# Side-chain substitutions in a minibinder against a Sodalis amidase

The target, an N-acetylmuramoyl-L-alanine amidase from Sodalis, had this sequence: MSRAIHHIIIHCAATPNGRRLGRDGENAAQVIDRWHRARGFHRDAPANNNGLTSICYHWVIDADGQLLTGRGVEEVGAHVVGYNADSLGLCLVGTDQFTAAQWAVLRTQILTLHVRWPEATLHGHN

The starting design, a 71-residue minibinder, had this sequence: MDEIILGLLEFLLNVFRKNPSQEPLVEIVKEDVRVISEETFNKFLKLIDELPPSPAKEELKKEVIEARASQ

Here is the predicted structure of the unmutated complex.
């Protein structure tokens, strides 16, 4: 069962620039998962086995460049009203300044997704 | 390929507009401007020209042009 993907949407976590969100045995995706669970989000039919219950994005890139999974690519996200059904959401930790590692990982990830979904367009959220 | 890279470059410009002091961003831009078509590069230059006037804008434009020419 394959979703059609027409959009790749980049979000930020609205956290301090340059600071890792992952700390104390909890990675950045686990932190965001906890935040989204507190806001009432839940994954109805998880398409991967990463132990997250609520995260709305498909990937998170922490300030050190660590690439972390969220929802599986076949799972509808919960990150942009009106576009969730045919989009993938990628969250950069930070607000409006990102590290060299984050930019490199983002670029590589976007190019990888482009191979699978060559018609998808890239957008920033905001 | 050019369209996805242009999309990434547009995202980079949006971040640059909000916070122009981003040295790591400039290095990623340099890599991408070396690989895109002339048509796409000219579209990117037009987007840069649409930024509000600033010394940071002029420095970004200079760096972009120099990187493209250095092939």
């Amino acid at each position: 069962m394959s979703r059609a993907i027409h959009h790749i949407i980049i979000h930020c976590a609205a956290t301090p620039n340059g600071r890792r969100l992952g700390r104390d045995g909890e990675n950045a995706a686990q932190v965001i998962d906890r935040w989204h669970r507190a806001r009432g989000f839940h994954r109805d039919a998880p398409a991967n086995n990463n132990g997250l219950t609520s995260i709305c994005y498909h990937w998170v890139i922490d300030a050190d460049g660590q690439l972390l999974t969220g929802r599986g690519v076949e799972e509808v996200g919960a990150h942009v009203v009106g576009y969730n059904a045919d989009s993938l959401g990628l969250c950069l930790v930070g607000t409006d300044q990102f590290t060299a590692a984050q930019w490199a990982v983002l670029r590589t990830q976007i190019l990888t997704l482009h191979v699978r979904w060559p018609e998808a367009t890239l957008h920033g959220h905001n | 390929m050019d369209e996805i890279i242009l999309g990434l470059l547009e995202f980079l410009l949006n971040v640059f507009r909000k916070n122009p002091s981003q040295e790591p961003l400039v290095e990623i831009v340099k890599e991408d401007v070396r690989v895109i078509s002339e048509e796409t590069f000219n579209k990117f230059l037009k987007l840069i020209d649409e930024l509000p006037p600033s010394p940071a804008k002029e420095e970004l434009k200079k760096e972009v042009i120099e990187a493209r020419a250095s092939q």

All structures and outcomes described here were computed, and no binding was measured.

The site was largely hydrophobic. A target helix supplied Trp103, Leu106, Arg107, Ile110 and His114, neighboring strands supplied Ile10, Leu92, Leu122 and Gly124, and a loop presented Asp96, Gln97 and Phe98. The binder laid Ile4, Leu8, Phe11, Leu12 and Val15 of helix 1 along this surface. Its Asn19 and Gln22 hydrogen-bonded to the target loop, while Glu31 and Asp32 of helix 2 formed salt bridges with target Arg107.

Each variant carried one binder substitution and was compared with the current lead, initially the starting design.

1. E31S made no difference to predicted binding. Binder Glu31 had paired with target Arg107, whereas the short, neutral serine had no steady contact. The salt bridge appeared dispensable, perhaps because binder Asp32 still engaged the same arginine. The starting design remained the lead.

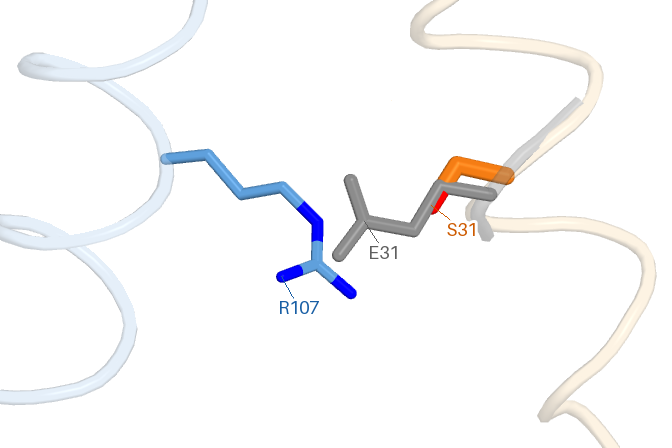
E31S beside target Arg107, with the old side chain in gray, the new one in orange and target residues in blue. Throughout, dashed lines are the polar contacts of just the one model drawn; a bond that most other predictions lack is treated as absent in the text.

2. The I4M variant kept the predicted strength of the current lead. Methionine retained the isoleucine's contacts with target Ile110 and His114 and also reached Ile8, Ala120 and Leu122. Binder Leu8 lost Leu122, however, so the longer side chain may partly have redistributed existing packing. It was not adopted.

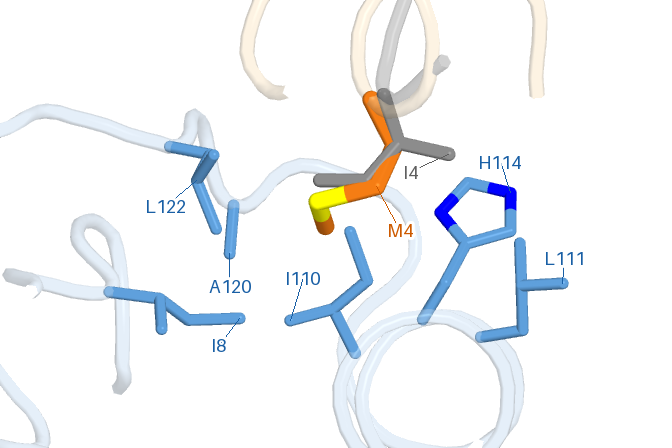
I4M with target Ile8, Ile110, Leu111, His114, Ala120 and Leu122.

3. With I48V, the model indicated that binding would probably be improved. Neither residue at this helix 3 position touched the target steadily, and binder Leu8 and Phe11 actually lost contact with target Leu106. The contacts did not explain the gain, although an effect on the binder's own packing was possible. This variant became the lead.

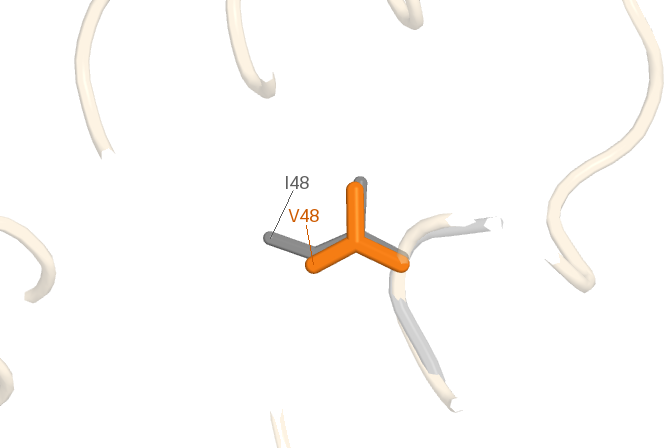
I48V, with no target residue near enough to draw.

4. Q22P weakened predicted binding. Gln22, in the loop after helix 1, had hydrogen-bonded to the backbone of target Asp96 and rested against Gln97. Proline, which has no hydrogen-bond donor and restricts the backbone, did neither, and binder Leu25 also left target Trp103. The lead was unchanged.

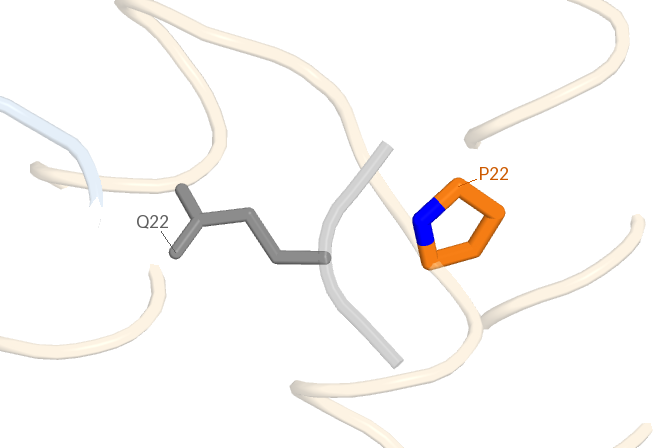
Q22P, with the old binder overlaid on the new pose and no target residue within drawing range.

5. The M1I variant lost predicted strength against the current lead. Both terminal residues only grazed target Leu111 and His114, so local contacts offered no explanation. Farther away, the hydrogen bond from binder Gln22 to target Asp96 disappeared. The substitution was discarded.

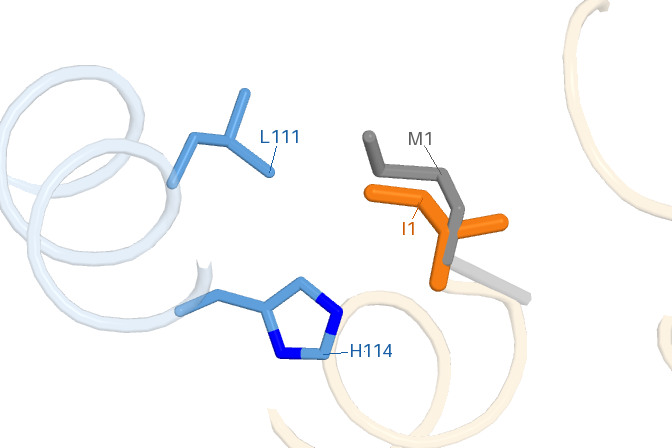
M1I beside target Leu111 and His114.

6. R34E was expected to leave binding much as it was. This helix 2 position had no steady target contact with either charge. Elsewhere, binder Asn19 and Gln22 lost their hydrogen bonds to the target loop while helix 1 gained packing on target Leu106 and His114, changes that may have offset each other. The lead stood.

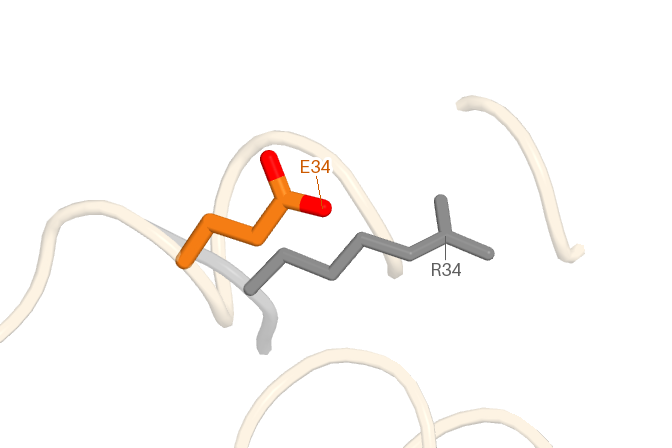
R34E, with no target residue close enough to show.

7. L25I made computed binding weaker. Both isomers packed against target Trp103, so the loss was not evident from the contacts. Isoleucine branches at the β-carbon and may have fitted this part of helix 2 less comfortably. Leu25 was retained.

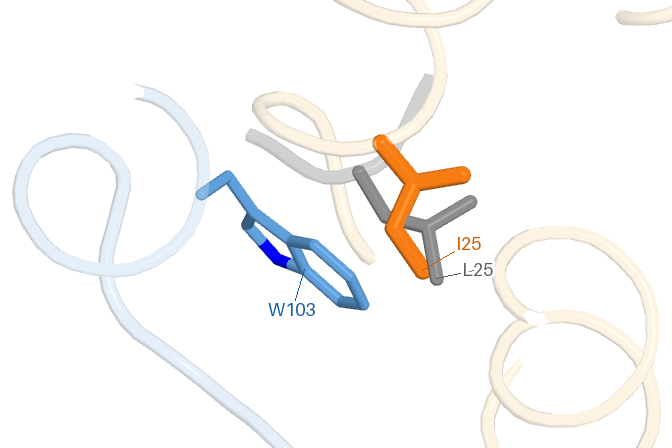
L25I beside target Trp103.

8. The modelled interaction of the F11I variant fell below that of the current lead. Binder Phe11 had lain among target Ile10, Leu92, Trp103 and Gly124. Isoleucine lost Leu92 and picked up Leu122 and His123, while binder Leu8 lost Leu122. The smaller, branched side chain probably filled this hydrophobic pocket less well than a flat ring, and Phe11 stayed.

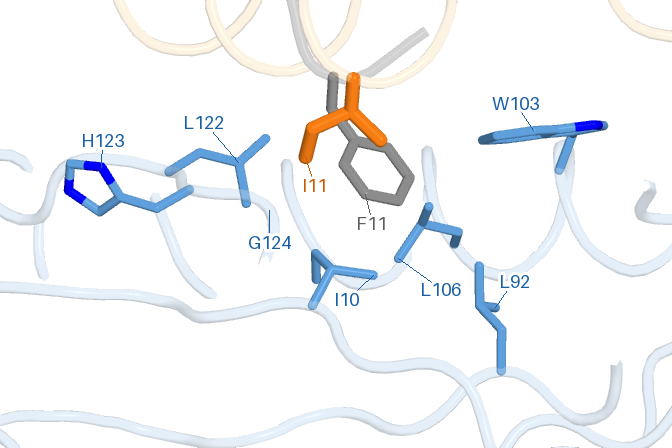
F11I among target Ile10, Leu92, Trp103, Leu106, Leu122, His123 and Gly124.

9. Q22E was predicted to compromise binding severely. Glutamate had no steady target contact, and binder Pro24 and Leu25 lost their packing on target Ala100 and Trp103. Although it resembles glutamine in shape, a carboxylate cannot donate a hydrogen bond, and repulsion from target Asp96 may have added to the penalty. The variant was rejected.

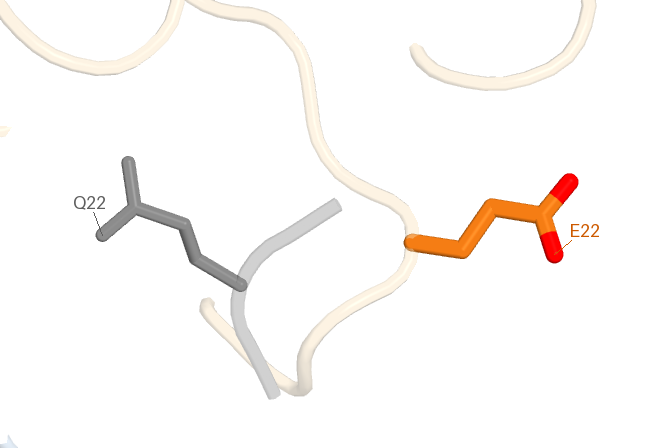
Q22E, with the old binder superimposed on the new pose and no target residue near enough to draw.

10. K18S left predicted binding essentially the same. At the end of helix 1, lysine had only brushed target Asp96 and Asn126, whereas serine packed against Asp96 and hydrogen-bonded to it. A new bond at the rim may do little more than replace one to water. The lead did not change.

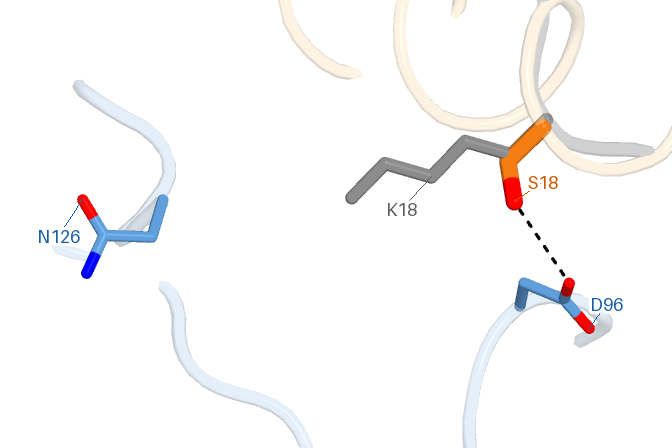
K18S beside target Asp96 and Asn126.

11. The L12M variant gained predicted strength over the current lead. Methionine packed on target Trp103 as leucine had, and binder Leu8 regained target Leu106. The flexible, sulfur-containing chain may have conformed better to the indole ring and let helix 1 settle. L12M joined I48V in the new lead.

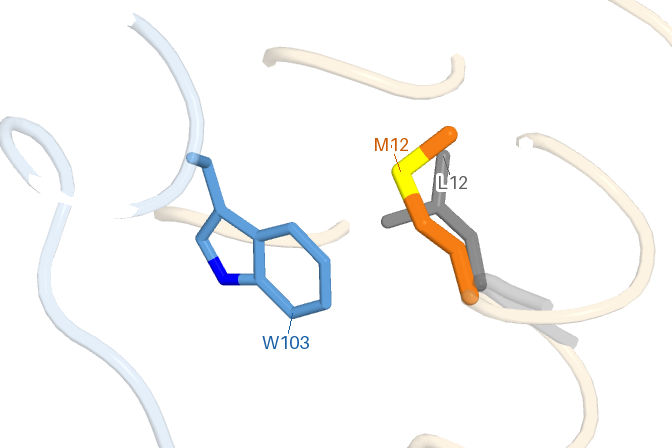
L12M against target Trp103.

12. With Q22K, the model suggested that binding would be compromised. Lysine kept neither the hydrogen bond to the backbone of target Asp96 nor the contact with Gln97. Since proline and both charges had now fared worse, the position seemed to favor the reach and neutral amide of glutamine, which was kept.

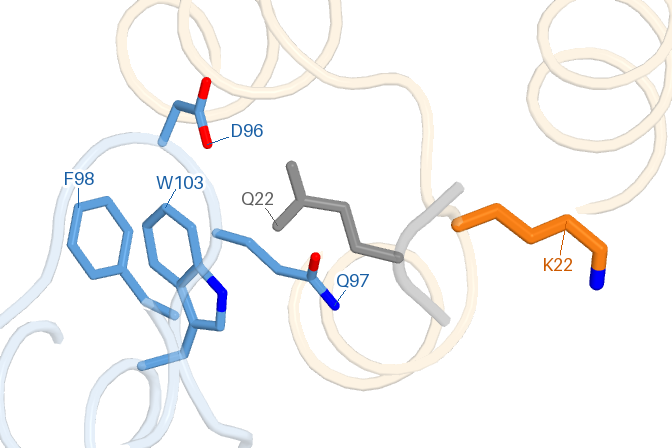
Q22K with target Asp96, Gln97, Phe98 and Trp103.

13. G7A made no appreciable difference to computed binding. The added methyl group in helix 1 turned a marginal contact with target Leu122 into steady packing. Any benefit may have been cancelled as binder Leu8 lost target Leu106 and binder Glu31 lost its salt bridge. It was not carried forward.

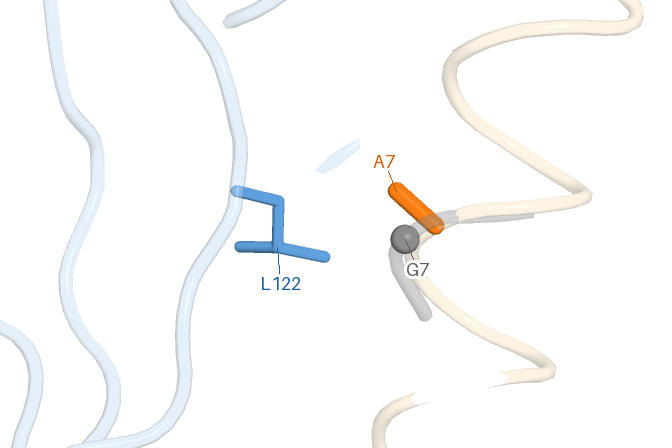
G7A beside target Leu122.

14. The M1S variant matched the current lead in predicted strength. Serine hydrogen-bonded to target His114 through both side chain and backbone, where methionine had made only glancing contact. Such bonds at an exposed terminus were probably worth little. Met1 remained.

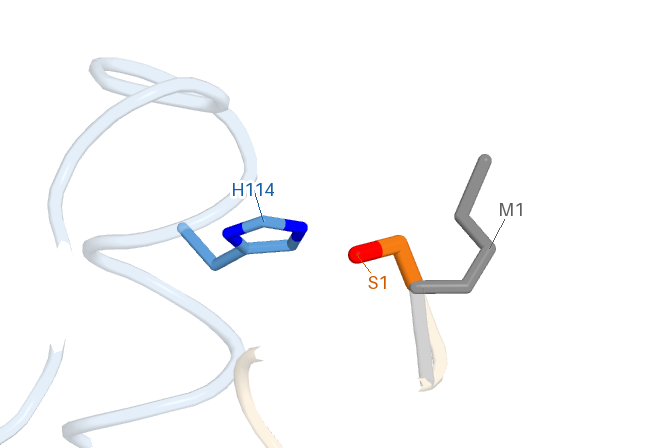
M1S beside target His114.

15. V33L was expected to improve binding. Neither residue made steady target contact, but leucine favors helices more than valine does and may have adjusted helix 2. Binder Ile4 gained target Leu122, and the backbone of binder Ser21 replaced Asn19 in bonding to target Gln97, although some packing elsewhere was lost. The effect was presumably indirect. The new lead carried I48V, L12M and V33L.

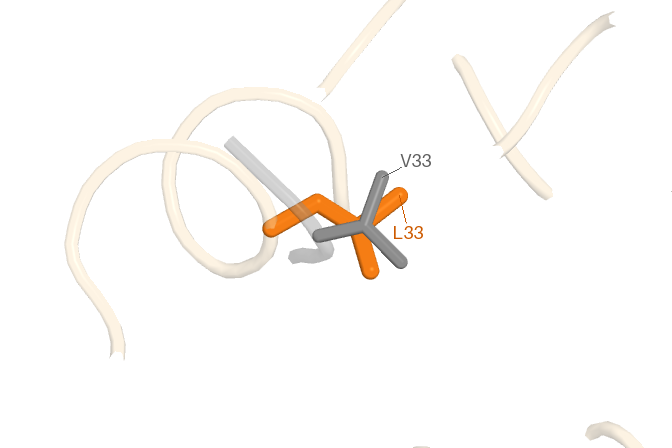
V33L, with no target residue within drawing range.

16. L25F left modelled binding about the same. Phenylalanine made only light contact with target Trp103, while binder Gln22 gained packing on that ring and lost its bond to target Asp96. Given the result with isoleucine, β-branching may have mattered more here than close packing. The lead was kept.

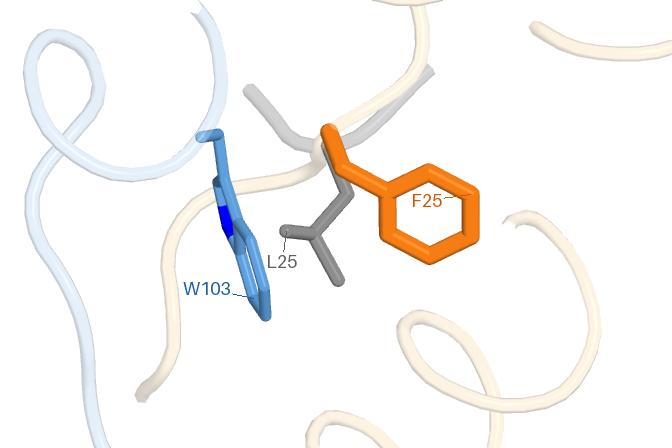
L25F beside target Trp103.

17. The S21Y variant held the predicted strength of the current lead. This loop residue hydrogen-bonded to target Gln97 through its own backbone both before and after, which probably explained why so different a side chain was tolerated. It was not adopted.

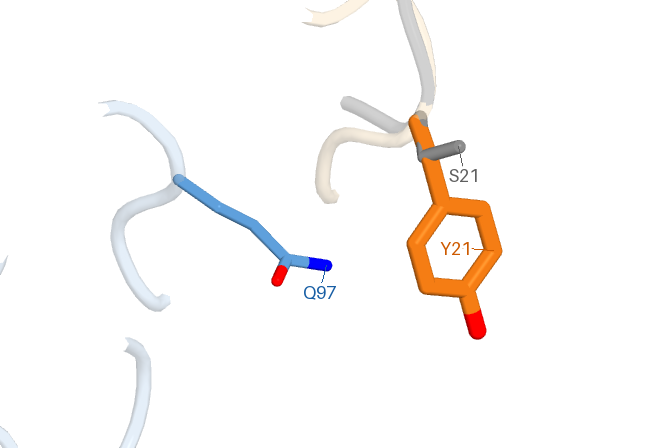
S21Y beside target Gln97.

18. With L8W, binding would probably be impaired, according to the model. Binder Leu8 had packed on target Leu106, Arg107 and Leu122. Tryptophan added Trp103 and Ile110 but lost Leu122, as did binder Ile4, and the Gln22 bond to target Asp96 gave way to other contacts. The bulky indole may have displaced helix 1. Leu8 stayed.

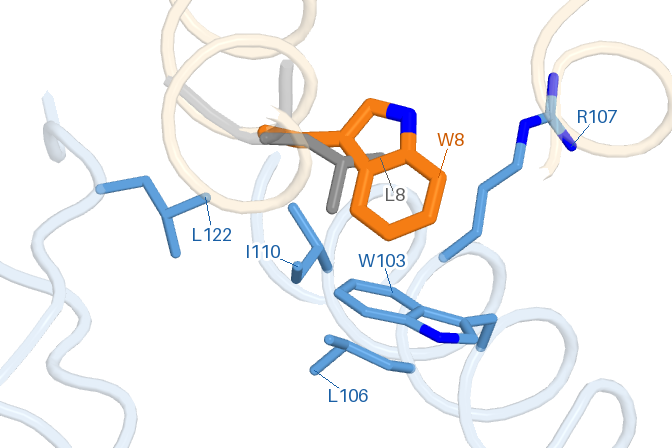
L8W among target Trp103, Leu106, Arg107, Ile110 and Leu122.

19. I4A made predicted binding no different. Alanine kept target His114 but gave up Ile110 and Leu122. As methionine had also been neutral, packing at this end of helix 1 appeared to contribute little. The lead was unchanged.

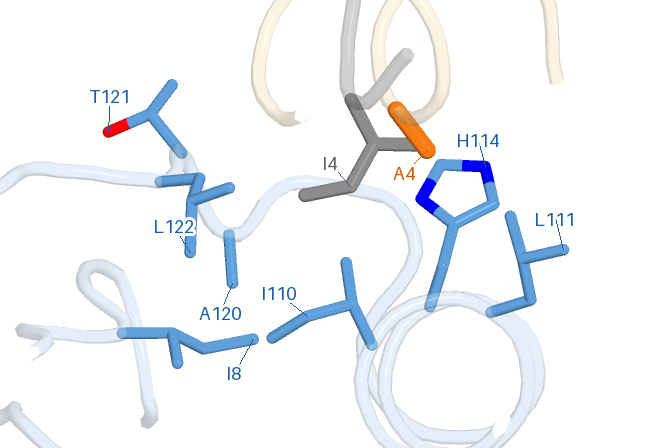
I4A with target Ile8, Ile110, Leu111, His114, Ala120, Thr121 and Leu122.

The best design combined L12M, V33L and I48V. It had a confidently modelled interface and was predicted to bind far better than the starting design, although only Met12 among the new residues steadily touched the target.

Its sequence was: MDEIILGLLEFMLNVFRKNPSQEPLVEIVKEDLRVISEETFNKFLKLVDELPPSPAKEELKKEVIEARASQ

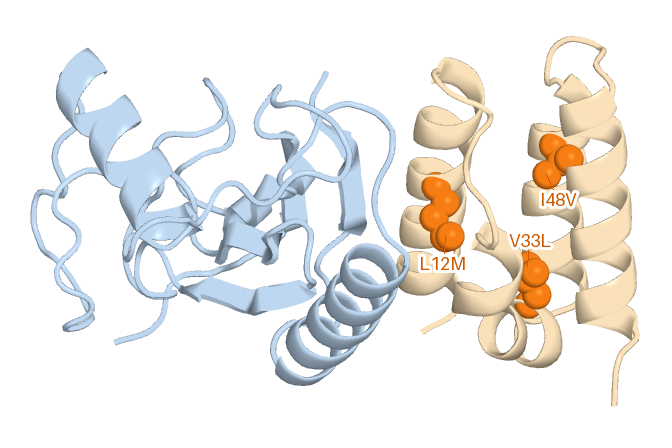
The final complex, with the target in pale blue, the binder in pale orange and side chains that differ from the start as orange spheres.

The predictions favored a closely fitted hydrophobic face on helix 1: leucine at binder position 8 against target Leu106, Arg107 and Leu122, an aromatic ring at 11 in the pocket by target Ile10 and Leu92, and methionine at 12 against target Trp103. Binder Val15, Leu25 and Ile28 also surrounded that tryptophan. On the polar side, they favored neutral glutamine at 22, reaching the backbone of target Asp96. Binder Asp32 paired with target Arg107 but was never varied. Away from the interface, Leu33 and Val48 were preferred.

Extra contacts at binder positions 1, 4, 7 and 18 brought no predicted gain, and positions 21, 31 and 34 tolerated the changes tried. The predictions argued against tryptophan at 8, isoleucine at 1, 11 or 25, and proline or a charge at 22, especially a negative one.